Side-chain preferences of an antibody Fv against an Actinomycetospora ACT domain protein

A loop proline, flanked by helical surface and other loops, was the landmark of this site on the target, an ACT domain-containing protein from Actinomycetospora. All structures and binding outcomes here were computed and would need checking at the bench.

Target: MTTLEPARTATPSTADVERAVNGPGRRPSRLPRPWTIVTTGGMPGVMTLASSLCELGYRVPDFSVDVHEGVSCSSVSCTVALTTGECSEFAEQLRLLPGVLSVEPY

Starting Fv: VH: QVQLVQSGAEVKKPGASVKVSCKASGYTYTNYVIHWVRQAPGQGLEWMGWIMTGSGLTNYAQKVQGRVTMTADTSTSTAYMDLRSLRSDDTAVYYCARQDPRKGLAVWGQGTTVTVSS VL: DIVMTQTPLSLSVTPGQPASISCKSSQSLLVPDDRNLLYWYLQKPGQPPQLLIYEASNRASGVPDRFSGSGSGTDFTLKISRVEAEDVGIYYCMQGYSLSATFGQGTKVEIK

Modelled complex:
């Protein structure tokens, strides 16, 4: 991404301003995207999910868990900062986690 | 096309340690779950634990808790199981298996025989 | 831990005859989307285990249709409609419901 223009003649911008606004090679914006994730294993399973989100480097602005009595599965609602292109990779990565039953965009 | 290839057989004395390797190939993601399962001669399958290779998160069976360490090197796609303070009843074939989201333990290594004897 | 109990532990079958193996779990393996996290493996002599049935009733790739799995909750069955010589080995059920997987004791299937 830093394969940038040669020195521009006039403005020592962050070449970044030009690239952020319009160009090929610009980084897509990460936007908060809601997800519903179902886990097993009770609180240990929820903790495994949470730890993995942190270790994999995802930004998670909010995270809430709804545990239904009499059912061992937990429902996790969270928002994750992702580009459109990252959504399928995110879902696939989480589906590989122990105790994760489903990963659906909200 | 996913394959798990394990290190070769080991002969150890009681009190020693053994480290078994499990190299994965044919897979593009670096964060996956490897289970370790052992089988003593003439016995059934005994689950030992799992590791998430990218994060390093682990979960161990109570029976081996404190004596086992599972690690992974994502640059070589290799998982390791280190068992310490070996006893004669640790004699077994040790398998690694990769977890699939739907299919459970779908891919297994060929097994590594560890013999603990005086 | 979830205890998995297989019956019988040994089964001797005339070639071409059916075989049936029971697996019972100490708690339900059914999840809210109607899947059962129960798996069957076959370990042929001298080989590592191989996946046979996943989520109670789905055959893994390359598994002949003479193998079928059924059951829900705590009671599961593996059936072989016509046992062949290549089916000899030890069959294991496994639960994938908890974070700590557990196996049944195994059922040894032999040809008479």
């Amino acid at each position: 991404m830093t394969t940038l223009e040669p020195a521009r003649t006039a403005t020592p911008s962050t070449a970044d301003v030009e690239r952020a606004v319009n160009g090929p090679g610009r980084r897509p914006s990460r936007l908060p995207r809601p997800w519903t994730i179902v886990t097993t294993g009770g609180m240990p399973g929820v903790m495994t999910l949470a730890s993995s989100l942190c270790e994999l480097g995802y930004r998670v602005p909010d995270f809430s868990v709804d545990v239904h009595e009499g059912v061992s599965c937990s429902s996790v609602s969270c928002t994750v900062a992702l580009t459109t292109g990252e959504c399928s990779e995110f879902a696939e990565q989480l589906r590989l986690l122990p105790g994760v039953l489903s990963v659906e965009p909200y | 096309q996913v394959q798990l290839v394990q290190s070769g057989a080991e002969v150890k004395k009681p009190g020693a340690s053994v480290k078994v390797s499990c190299k994965a190939s044919g897979y593009t993601y670096t964060n996956y779950v490897i289970h370790w399962v052992r089988q003593a001669p003439g016995q059934g399958l005994e689950w030992m634990g799992w590791i998430m290779t990218g994060s390093g998160l682990t979960n161990y069976a109570q029976k081996v808790q404190g004596r086992v360490t599972m690690t992974a090197d994502t640059s070589t796609s290799t998982a390791y199981m280190d068992l310490r303070s070996l006893r004669s009843d640790d004699t077994a074939v040790y398998y690694c298996a990769r977890q699939d989201p739907r299919k459970g333990l779908a891919v297994w290594g060929q097994g590594t025989t560890v013999t603990v004897s005086s | 831990d979830i205890v998995m109990t297989q019956t019988p532990l040994s089964l001797s079958v005339t070639p071409g005859q059916p075989a049936s193996i029971s697996c019972k779990s100490s708690q339900s393996l059914l999840v809210p989307d109607d899947r059962n996290l129960l798996y069957w493996y076959l370990q042929k002599p001298g080989q590592p285990p191989q996946l046979l049935i996943y989520e109670a009733s789905n055959r893994a790739s390359g598994v002949p249709d003479r193998f079928s799995g059924s059951g829900s909750g705590t009671d599961f069955t593996l059936k072989i409609s016509r046992v062949e010589a290549e089916d000899v080995g030890i069959y294991y059920c496994m639960q994938g419901y908890s974070l700590s997987a557990t196996f049944g004791q195994g059922t040894k299937v032999e040809i008479k």

HC and LC mark the binder's heavy and light chains, each numbered sequentially. In the starting model, which served as the first lead, that proline, target Pro98, lay against HC Val33, Trp50 and Met52 and LC Leu99.

1. Predicted binding with HC P101Y worsened sharply. HC Pro101, in CDR-H3, had rested against target Arg95 and Leu96 at the end of a helix, and the tyrosine variant could not be placed reliably. Proline is compact and restrains the backbone, so tyrosine may have both loosened the loop and crowded the helix.

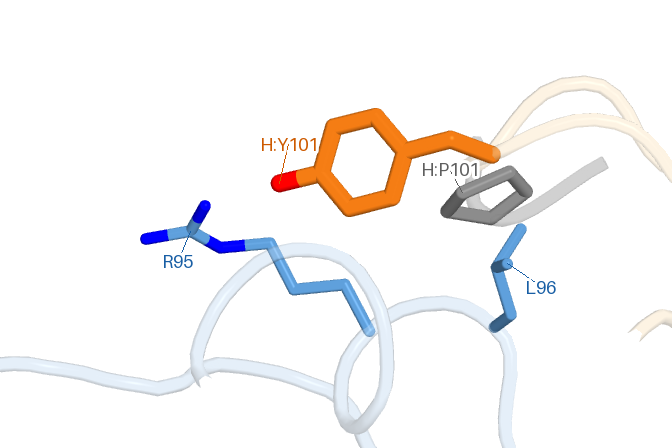
HC P101Y overlaid on the earlier pose near target Arg95 and Leu96, with the old side chain gray, the new one orange and target residues blue. These views use one predicted model apiece and draw its polar contacts as dashes; the text follows the consensus of the predictions, so the two can differ.

2. HC W50L greatly weakened predicted binding. The tryptophan, in CDR-H2, had lain against target Pro98, and with leucine no dependable binding mode emerged. Aromatic faces pair well with proline rings, and a smaller, branched side chain probably could not supply that flat surface.

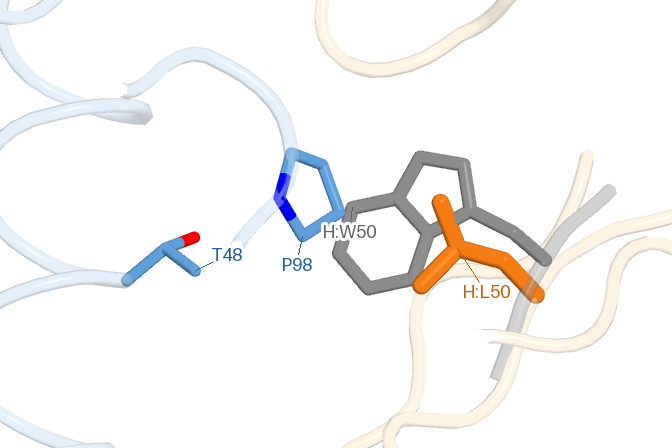
HC W50L beside target Thr48 and Pro98.

3. The variant with HC Y27R and HC W50S was predicted to lose affinity. HC Tyr27, in CDR-H1, had made no lasting target contact, whereas HC Trp50 had met target Pro98. The new complex was uncertain. Losing the aromatic ring would fit round 2, although the arginine's share could not be separated.

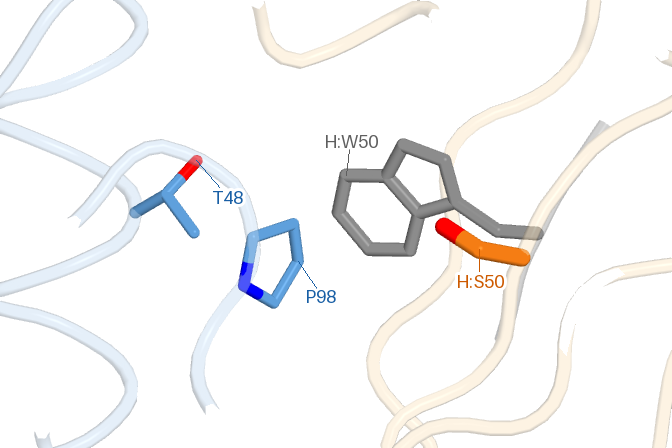
HC W50S beside target Thr48 and Pro98.

4. Set against the current lead, the variant with HC M52L and LC V31N was far inferior in modelled binding. HC Met52 had contacted target Leu97 and Pro98, and LC Val31, in CDR-L1, had met Leu101 on a target strand. Neither replacement could be located with confidence. Branching at HC 52 or polarity next to a target leucine could each have hurt.

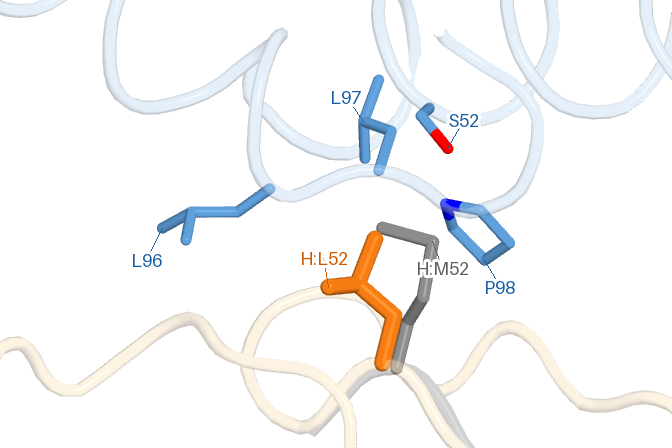
HC M52L overlaid on the earlier pose, with target Ser52, Leu96, Leu97 and Pro98.

5. When HC S55D was introduced, the predicted complex was weaker. This CDR-H2 serine had sat against Glu55 on a target helix. The variant's geometry was unresolved, but repulsion between neighboring carboxylates was a plausible cause.

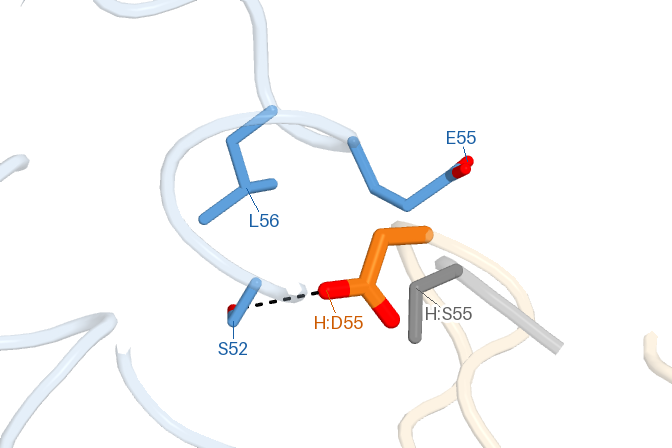
HC S55D near target Ser52, Glu55 and Leu56.

6. The HC Y29S variant's computed affinity stayed about level with the current lead. The CDR-H1 tyrosine had only grazed target Glu92, Gln93 and Leu96, and serine made no persistent contact, so there was apparently little to lose. Elsewhere, HC Leu57 picked up target Ser52 and LC Leu99 picked up target Gly45, while HC Met52 let go of target Pro98. The edit was not kept.

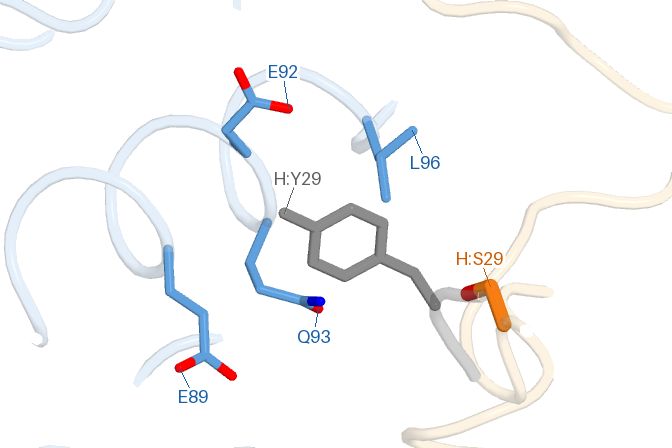
HC Y29S near target Glu92, Gln93 and Leu96.

7. Modelled binding with HC S55H worsened. Where serine had touched target Glu55, histidine gave no trustworthy arrangement. Histidine is not negatively charged, so repulsion could not explain both this round and round 5. The spot may have been unsuited to polar groups larger than a hydroxyl.

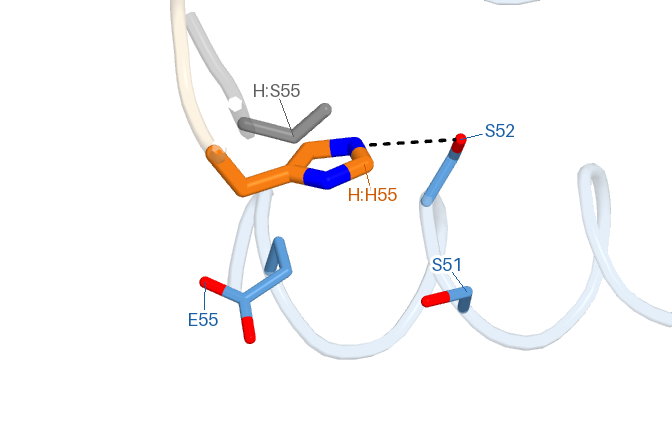
HC S55H near target Ser51, Ser52 and Glu55.

8. HC Y29L together with LC Y97E severely weakened predicted binding. LC Tyr97, in CDR-L3, had hydrogen-bonded to target Ser72 and, through its backbone, to target Thr40, while HC Tyr29 had been marginal. The variant had no well-defined placement. Partly burying a charge against the target loops may have been costly, but neither edit was tried alone. The starting design remained the current lead.

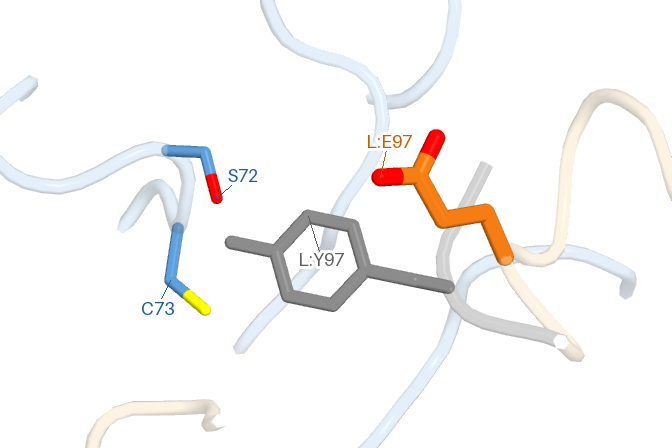
LC Y97E overlaid on the earlier pose, with target Ser72 and Cys73.

9. The variant with LC Y97L and LC A101P was predicted to gain a great deal of affinity. LC Leu97 kept the backbone hydrogen bond to target Thr40 and now also packed against that residue, giving up the bond to target Ser72. LC 101, also in CDR-L3, made no regular contact as alanine or proline, and HC Tyr29 settled against target Glu92. Better nonpolar fit, a stiffer loop or both could have contributed. Both edits were carried forward.

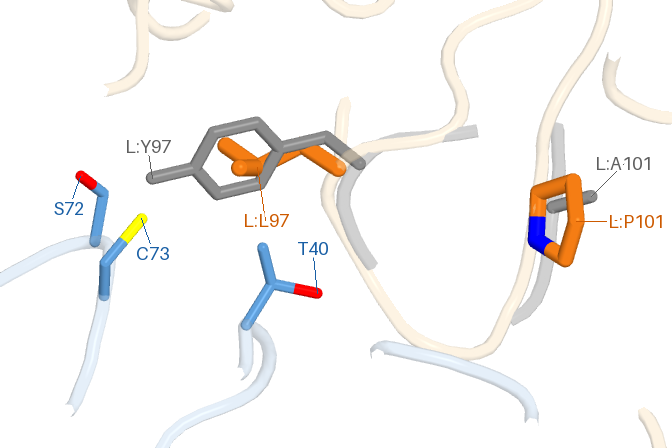
LC Y97L and LC A101P with target Thr40, Ser72 and Cys73.

10. Compared with this new lead, the LC V31W variant was far inferior in predicted binding. Valine had fitted against target Cys73 and Leu101, whereas tryptophan left the complex poorly defined. The indole was probably too large for the space.

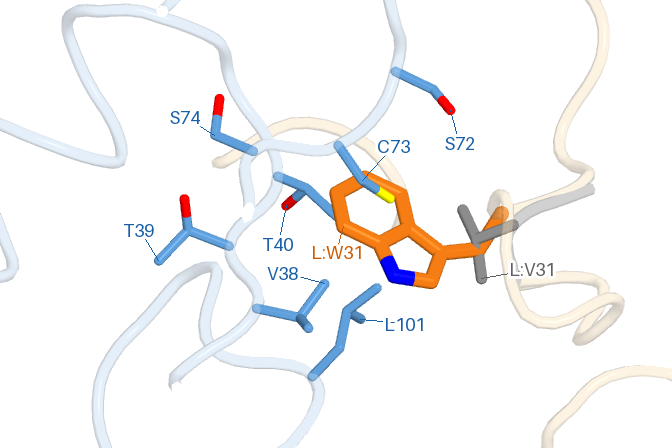
LC V31W overlaid on the earlier pose, among target residues including Thr40, Ser72, Cys73 and Leu101.

11. With HC Q99Y in place, the modelled complex was weaker. In the current lead, this CDR-H3 glutamine hydrogen-bonded to the backbone of target Leu97. Tyrosine merely brushed target Leu96, Leu97 and Pro98, apparently trading a well-aimed polar bond for bulk that found little to rest on.

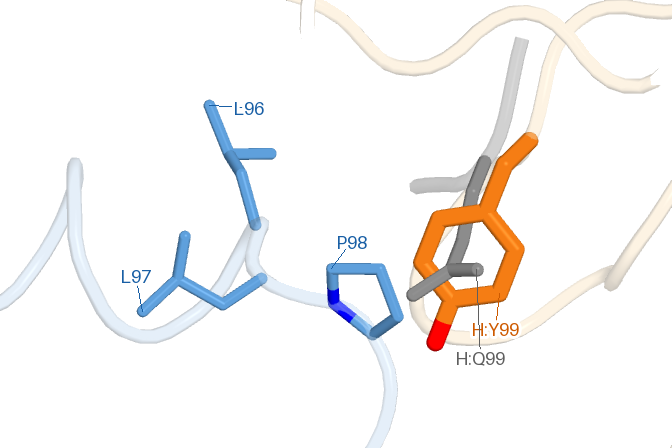
HC Q99Y beside target Leu96, Leu97 and Pro98.

12. The HC Y29S variant's expected affinity sank below the current lead. By now the tyrosine hydrogen-bonded to target Glu92 and lay against both it and target Leu96, and serine kept none of this. HC Asn31 also lost target Leu56. A new bond from HC Gln99 to the target Leu96 backbone and contact between LC Leu99 and target Gly45 evidently did not compensate. The same edit had been neutral in round 6, probably because the ring was then hardly engaged.

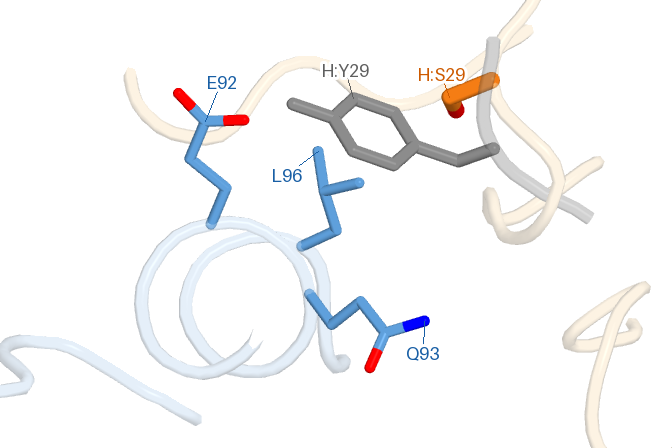
HC Y29S with target Glu92, Gln93 and Leu96.

13. Computed binding with HC L57V worsened. This CDR-H2 leucine only skimmed target Thr48 in the current lead, and valine skimmed target Ser51 and Glu55 instead, while LC Leu99 gained target Gly45. These small shifts did not explain the loss.

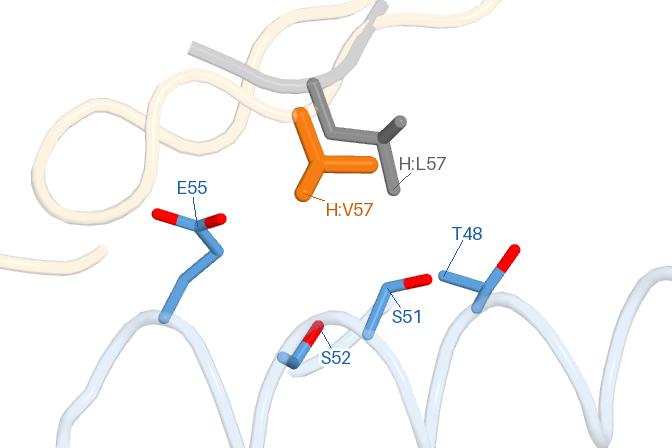
HC L57V near target Thr48, Ser51, Ser52 and Glu55.

14. HC S55L improved predicted binding. Serine had reached only target Glu55, but leucine spread across target Ser52, Glu55 and Leu56, although HC Asn31 lost its own contact with that leucine. Together with the aspartate and histidine results, this suggested that the helix face favored nonpolar packing despite its glutamate, whose methylene groups can offer a greasy surface. The edit joined the current lead.

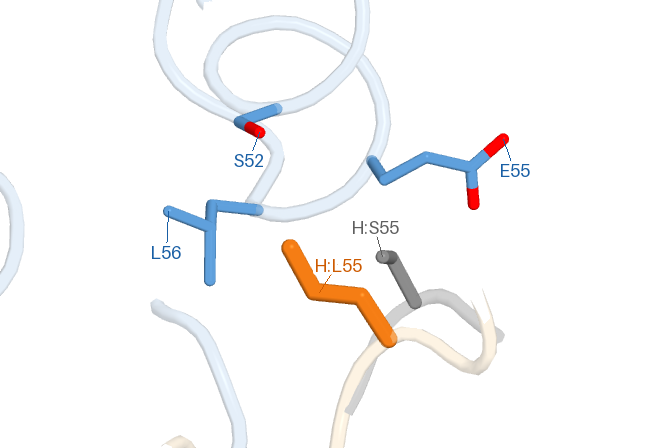
HC S55L with target Ser52, Glu55 and Leu56.

15. The LC L97Y variant was predicted to lose much of its affinity. The restored tyrosine kept the backbone bond to target Thr40, still touched target Ser72 and added a hydrogen bond to the target Val71 backbone, but it lacked leucine's packing against Thr40. Close fit seemed to matter more than the extra bond. Because LC Pro101 stayed in place, this reversal showed that LC Leu97 mattered in its own right, leaving the proline's contribution unknown. Leucine was retained.

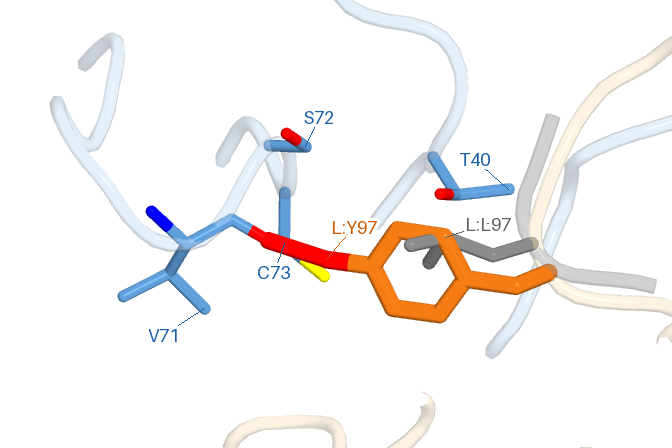
LC L97Y with target Thr40, Val71, Ser72 and Cys73.

16. Set against the current lead, the HC L57N variant was superior in modelled binding. Leucine had lightly touched target Ser51 and Ser52, and asparagine was similarly peripheral, near target Ser51 and Glu55. The new packing appeared in CDR-H1, where HC Tyr27 met target Leu96 and HC Tyr29 met target Gln93. An amide may have suited this polar edge better than leucine or valine, though the local contacts did not establish why. The edit was kept.

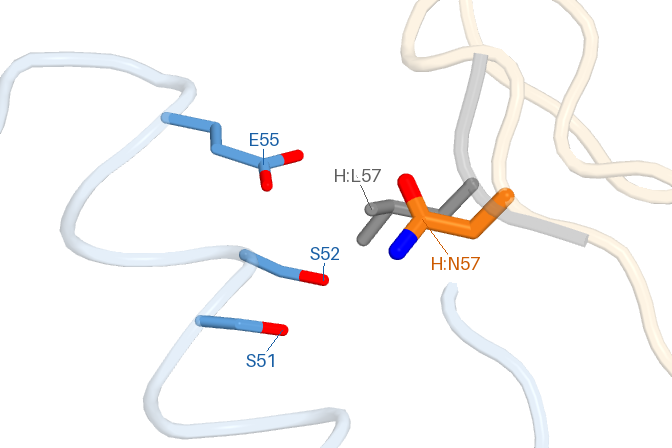
HC L57N near target Ser51, Ser52 and Glu55.

The best design came from round 16 and carried HC S55L, HC L57N, LC Y97L and LC A101P. Its predicted binding was far better than the start's, and its interface was modelled with confidence.

Final Fv: VH: QVQLVQSGAEVKKPGASVKVSCKASGYTYTNYVIHWVRQAPGQGLEWMGWIMTGLGNTNYAQKVQGRVTMTADTSTSTAYMDLRSLRSDDTAVYYCARQDPRKGLAVWGQGTTVTVSS VL: DIVMTQTPLSLSVTPGQPASISCKSSQSLLVPDDRNLLYWYLQKPGQPPQLLIYEASNRASGVPDRFSGSGSGTDFTLKISRVEAEDVGIYYCMQGLSLSPTFGQGTKVEIK

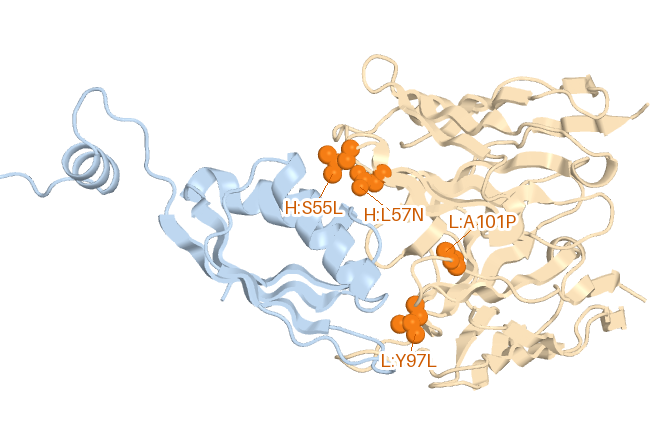
The whole final complex, with the target pale blue, the binder pale orange and side chains that differ from the start as orange spheres.

Overall, the predictions favored an aromatic and nonpolar cradle for target Pro98, formed by HC Trp50, Val33 and Met52. They favored leucine at HC 55, across the target helix bearing Glu55 and Leu56, and at LC 97, against target Thr40. Compact residues suited HC 101 (proline, at target Arg95 and Leu96) and LC 31 (valine, at target Cys73 and Leu101). The preferred polar groups were HC Gln99 near the target Leu97 backbone, HC Tyr29 bonding to target Glu92, and asparagine at the peripheral HC 57. LC Arg35 bonded to the target Leu101 backbone but was never varied.

The predictions argued against shrinking HC Trp50, placing large aromatics at HC 99, HC 101 or LC 31, and returning tyrosine to LC 97. They also disfavored aspartate or histidine at HC 55, valine at HC 57, and removing the HC Tyr29 ring once it had engaged the target.